The target was an XRE-family HTH domain transcriptional regulator from Butyricimonas.

Target sequence: MITTETENRTTKTEIELYVINKVKELRKAANLSQEKLSLELKLDSSFVGHAERLQREEKYNLNHINEIAKYFDVPIASLFPPQYLKTDCIEEYWEKHPKQRKKYDPKPE

Starting binder sequence: NSIDEKDDSPLGRFLRRVEREATGIIRRVLEEAREAGLLTPEEETIAQVALRFAVKRKLDAIRNQ

This is the structural model for those sequences.
């Protein structure tokens, strides 16, 4: 059973997932496979499939986001929520990457 | 479009012109619909992507015949 992996099934924060899901909507509207979109963006053929999987680390950086927006001819802003999210996205990132949290925690004065 | 822009044949140039004109119509009509309250901005975005890529696929099919 895979239920025990649900605690760590996503390494992506809410804002990262929003962008990923928005790109997925555009990909589906364009009737493109994950592989075809990856290749059109000049990425490894598995990249988009991995980005769309909750357990994978792949996510879109700002350079990816710019090229995706150009490819679909949509405003860059349309890939983001119209308002900031209420979630503390930096804290959420640390919660999903606990090894990295220890590395960056400041020491007490 | 790297594929269509590399085809300098008369058919290739004609199909690029068709795609450009169709894109203009699609964007103009959908923007008017959004401004009239018939579409949300999100619906406008999805529709323009869907329609433009459907046109692109059809034109690619014509070029490859």
């Amino acid at each position: 059973m895979i239920t025990t992996e649900t605690e760590n099934r996503t390494t992506k924060t809410e804002i990262e997932l929003y962008v990923i899901n928005k790109v997925k909507e555009l990909r589906k509207a364009a009737n493109l496979s994950q592989e075809k979109l990856s290749l059109e963006l000049k990425l490894d053929s598995s990249f988009v499939g991995h980005a769309e999987r909750l357990q994978r680390e792949e996510k879109y950086n700002l350079n990816h986001i710019n090229e995706i927006a150009k490819y679909f001819d949509v405003p860059i802003a349309s890939l983001f929520p119209p308002q900031y999210l209420k979630t503390d996205c930096i804290e959420e990132y640390w919660e999903k990457h606990p090894k990295q949290r220890k590395k960056y925690d400041p020491k007490p004065e | 479009n790297s594929i269509d822009e590399k085809d300098d044949s008369p058919l290739g140039r004609f199909l690029r012109r068709v795609e450009r004109e169709a894109t203009g119509i699609i964007r103009r009509v959908l923007e008017e619909a959004r401004e009239a309250g018939l579409l949300t901005p999100e619906e406008e975005t999805i529709a323009q992507v869907a329609l433009r890529f459907a046109v692109k696929r059809k034109l690619d099919a014509i070029r490859n015949q």

All structures and binding effects described here were computed, not measured.

## Design 1

The starting binder, the initial running best, received R52->N/F53->L. R52 had hydrogen-bonded to the backbone of target F72, while F53 lay against target A30, Y71 and F72. Predicted affinity fell sharply, and no reliable binding arrangement emerged. Asparagine may have lacked the reach of arginine, or leucine the breadth of an aromatic ring.

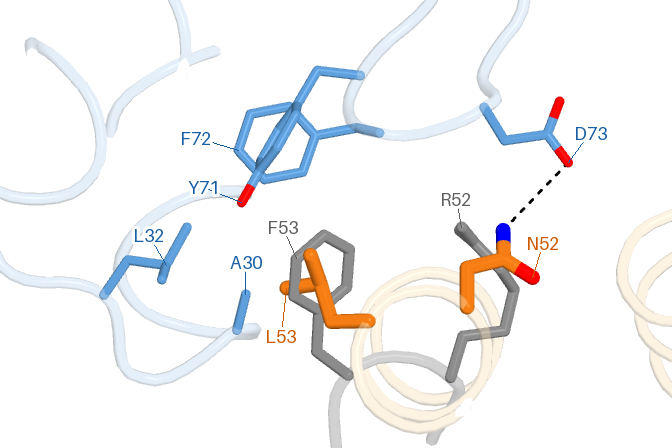
R52->N/F53->L is shown near target A30, Y71 and F72, with old side chains gray, new ones orange and target residues blue. Each close-up shows one of several predicted models, with close polar atoms joined by dashes; the discussion ignores those that don't recur across predictions.

## Design 2

V49->A/R52->E changed a valine touching target A30 and F72, and the arginine bonded to the F72 backbone. This was a much poorer predicted binder, with no dependable placement. Alanine offers less nonpolar surface and glutamate cannot donate arginine's hydrogen bond, so either could have been responsible.

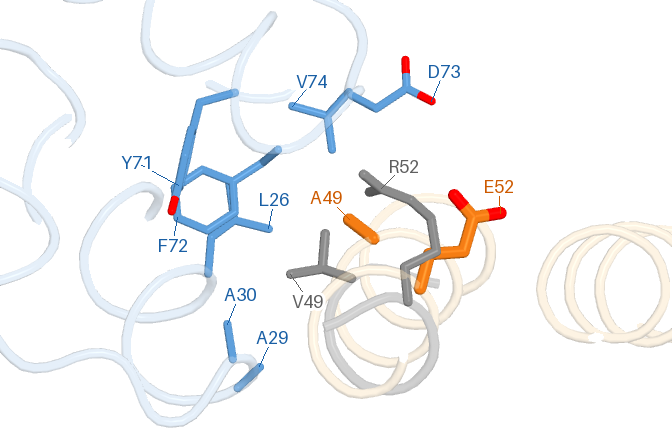
V49->A/R52->E is shown beside target A30, F72 and D73.

## Design 3

V49->F/R52->E/F53->V replaced all three binder residues that contacted target F72. The combination was predicted to destabilize the complex greatly, leaving its geometry uncertain. A ring at position 49 apparently could not make up for the original side chains.

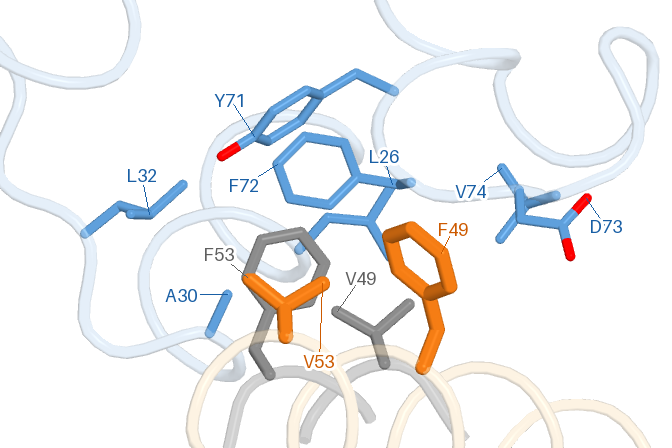
V49->F/F53->V appears with target A30, Y71 and F72.

## Design 4

In R27->D/I46->N, the old arginine had formed a salt bridge and a backbone hydrogen bond with target D73, and the isoleucine had rested on target E25. The design came out behind in the prediction, without a trustworthy pose. Repulsion between the two aspartates was one plausible cause, and lost packing another.

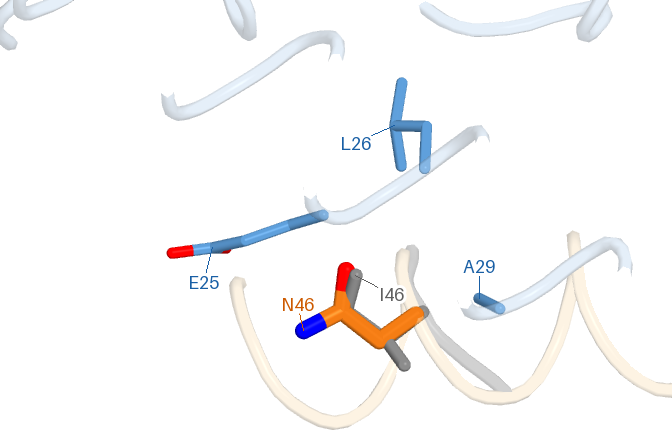
I46->N is shown near target E25, L26 and A29.

## Design 5

F53->L/R57->S altered the ring lying on target A30, Y71 and F72, and an arginine that bonded to the target's A30 backbone and touched N31. The predicted effect was strongly negative, and new contacts could not be assigned. Both replacements were smaller, which may have left this end of the binder's second helix poorly anchored.

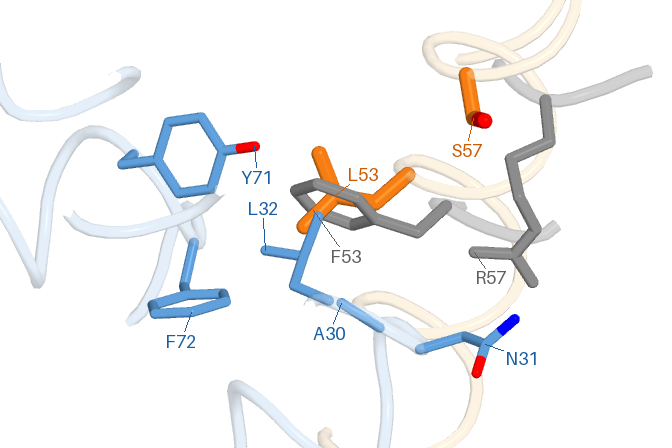
F53->L/R57->S appears beside target A30, N31 and Y71.

## Design 6

R52->Y/F53->T again changed the hydrogen-bond donor to target F72 and the ring against target A30, Y71 and F72. Predicted affinity dropped steeply, and the binder had no clear placement. Threonine probably covered too little of the patch, with the neighboring tyrosine unable to compensate.

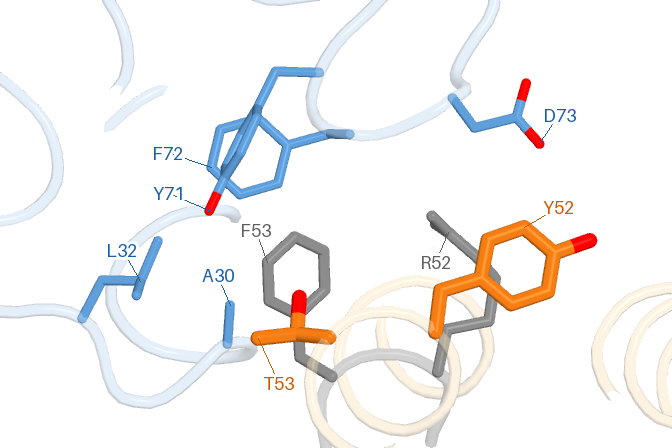
R52->Y/F53->T is drawn with target A30, Y71 and F72.

## Design 7

R27->E/R52->K/F53->A replaced the partner of target D73 and two partners of target F72. The result was a poorer predicted binder of uncertain pose. Although lysine preserved one positive charge, an acid facing target D73 and the loss of the ring were both plausible liabilities.

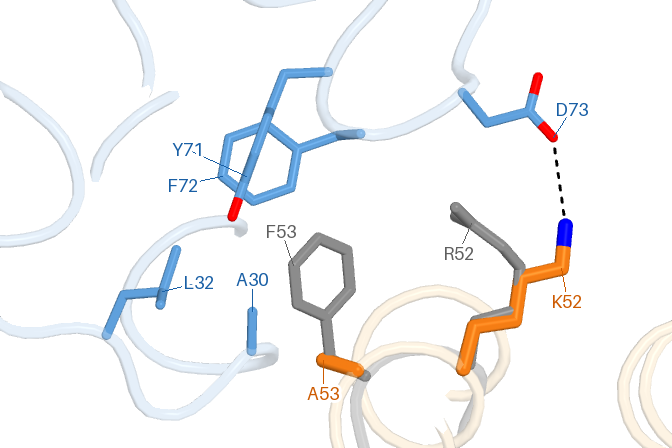
R52->K/F53->A is shown near target Y71, F72 and D73.

## Design 8

E42->D/T45->I changed a glutamate that only grazed target K22 and a threonine resting on target V74. Predicted affinity rose, and both mutations were carried into the new running best. D42 formed a salt bridge with target K22, while I45 kept the V74 contact. The shorter acid may have positioned its charge better, and isoleucine likely suited a nonpolar partner, but their contributions were not separated.

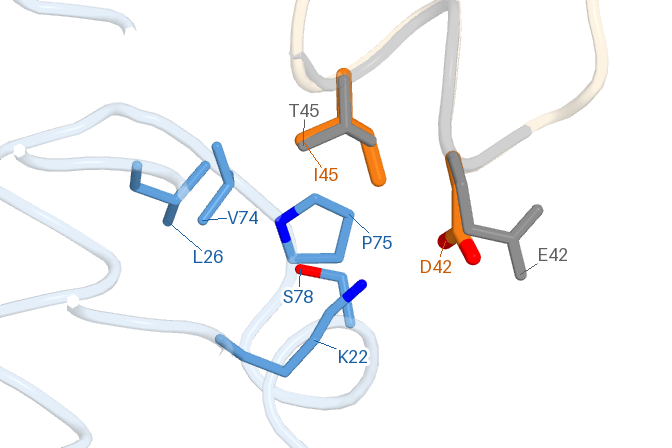
E42->D/T45->I appears with target K22 and V74.

## Design 9

The new running best received L39->I/A50->V. L39, in a binder loop, had no lasting target contact, whereas A50 sat against target A29. This design came out far behind in the prediction and could not be placed reliably. The contacts did not explain the loss, though a side chain branching closer to the backbone might have disturbed the loop.

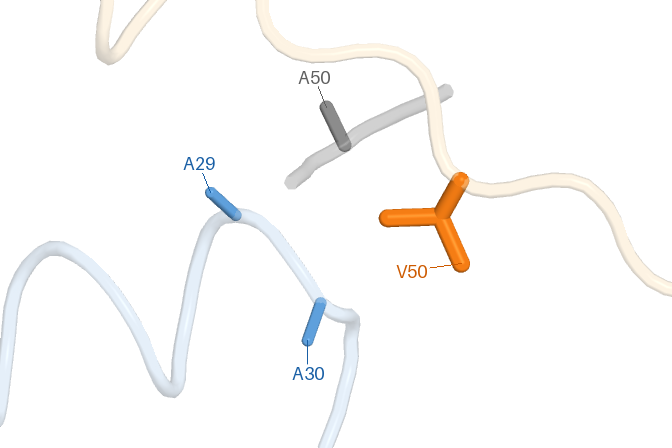
A50->V is laid onto the earlier pose, beside target A29 and A30.

## Design 10

R27->K/A50->V paired the same mutation opposite target A29 with a change to the arginine salt-bridged to target D73. Predicted affinity was essentially unchanged, so the running best stayed. K27 kept the bridge and V50 still touched A29. Binder Q48 gained a hydrogen bond to the target's F72 backbone, and binder V49 reached A29. Valine was thus tolerated here, suggesting that design 9 suffered from L39->I or from that particular pairing.

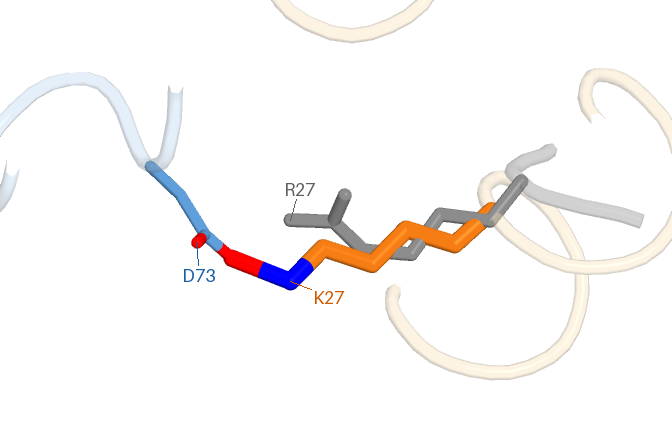
R27->K is shown with target D73.

## Design 11

R27->L/V49->I altered the arginine bridging to target D73 and the valine against target A30 and F72. The pair was predicted to destabilize the complex. L27 only brushed D73, while I49 added contacts with target L26 and A29. Binder I46 also reached A29, and binder A50 lost it. The missing salt bridge probably outweighed any benefit from broader packing.

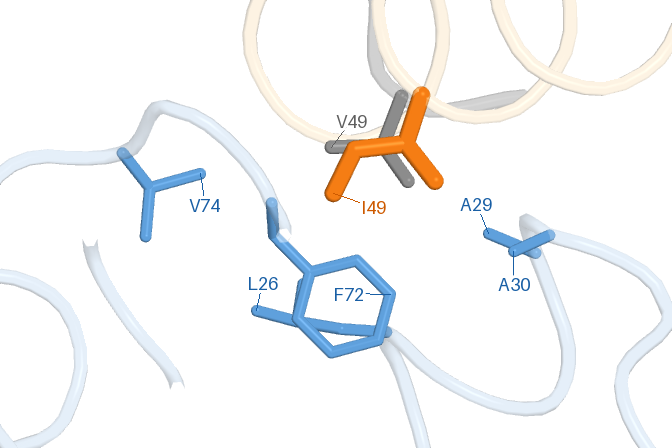
V49->I appears among target L26, A29, A30 and F72.

## Design 12

V49->W/R57->S replaced the valine on target A30 and F72, and an arginine that in the running best bonded to the backbones of target A30 and N31. Predicted affinity fell a long way, with no credible pose. Tryptophan may have been too bulky, and serine too short.

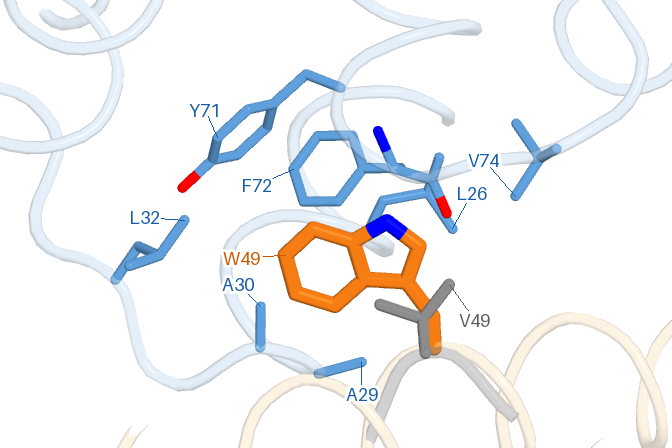
V49->W is overlaid on the earlier pose, near target L26, A30 and F72.

## Design 13

I46->V/R57->S trimmed the residue lying on target E25 and again removed the arginine reaching target A30 and N31. The predicted effect was large and negative, and the interface was left undefined. Every design containing R57->S had fared this way, which implicated it, although it was never tried alone.

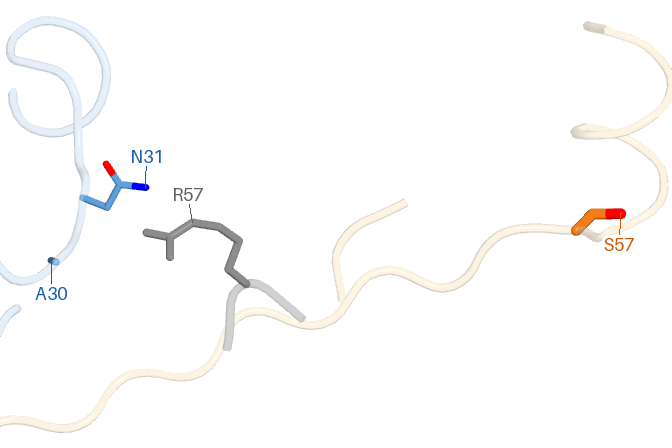
R57->S is laid onto the earlier pose, next to target A30 and N31.

## Design 14

I45->M/A50->T/R52->K changed the residues contacting target V74, A29 and the F72 backbone, respectively. This was a far poorer predicted binder, with no reliable contacts to explain why. Methionine's flexibility, threonine's polarity and lysine's shorter reach could each have contributed.

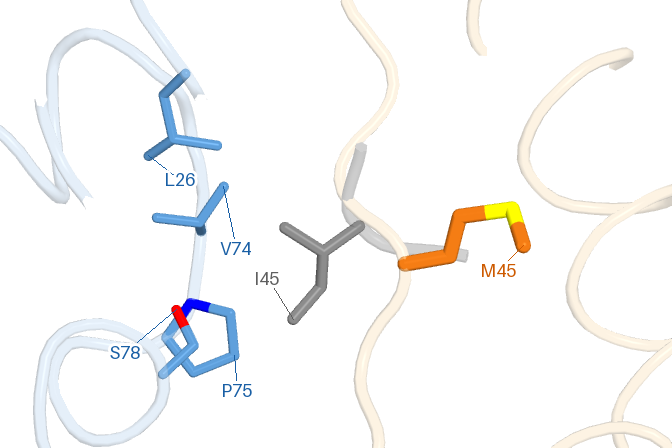
I45->M is overlaid on the earlier pose, near target L26, V74 and S78.

## Design 15

E19->R/E21->A replaced two glutamates in the binder's first helix, neither in steady contact with the target. The design came out ahead in the prediction and became the running best. Neither new residue engaged the target, so contacts did not explain the gain. A change in overall charge or helix stability may have helped.

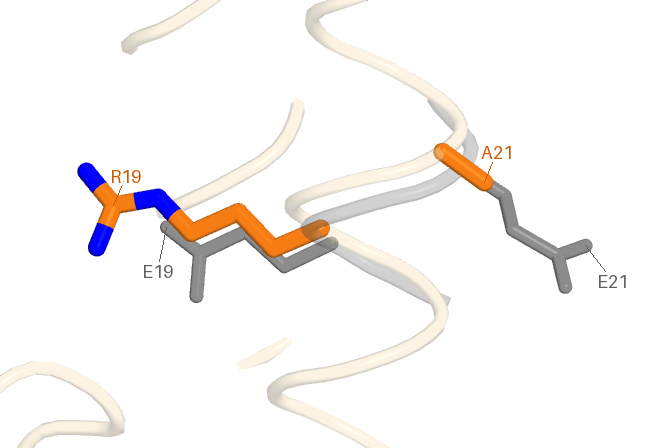
E19->R/E21->A is shown with no target residue close enough to draw.

## Design 16

V29->T/A47->K/Q48->D was added next. Binder V29 and A47 had made no persistent target contact, and Q48 by now only skimmed target D73. The mutations were predicted to stabilize the complex and were kept. T29 and K47 remained out of steady contact and D48 still skimmed D73, but binder V49 now reached target L26. A small shift in packing may have helped, though no single mutation could be credited.

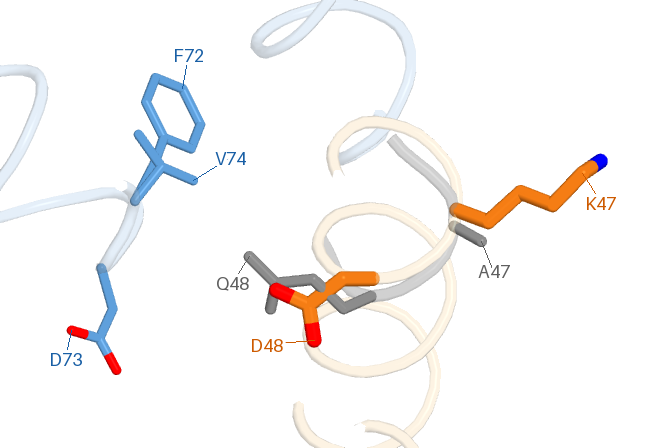
A47->K/Q48->D appears near target F72, D73 and V74.

## What the predictions favored

Design 16 was the best overall and a far better predicted binder than the start. It carried E19->R/E21->A/V29->T/E42->D/T45->I/A47->K/Q48->D.

Final binder sequence: NSIDEKDDSPLGRFLRRVRRAATGIIRRTLEEAREAGLLTPDEEIIKDVALRFAVKRKLDAIRNQ

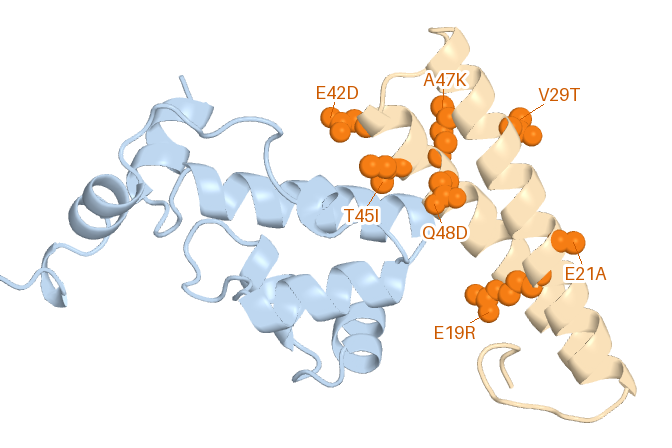
The final complex is shown with the target pale blue, the binder pale orange and the mutated side chains as orange spheres.

The predictions favored a nonpolar face on the binder's second helix: I45 on target V74, I46 on target E25, V49 on target L26, A30 and F72, a small residue at 50 on target A29, and aromatic F53 across target A30, Y71 and F72. Around this face they favored a positive residue at binder position 27 for target D73, aspartate at 42 for target K22, and arginines at 52 and 57 to reach the target backbone at F72 and A30.

Designs were disfavored when they removed the positive charge at binder position 27, shrank I46 or F53, replaced R52 or R57, or put alanine or an aromatic ring at 49. Because mutations always came in groups, these preferences for individual positions remained inferences.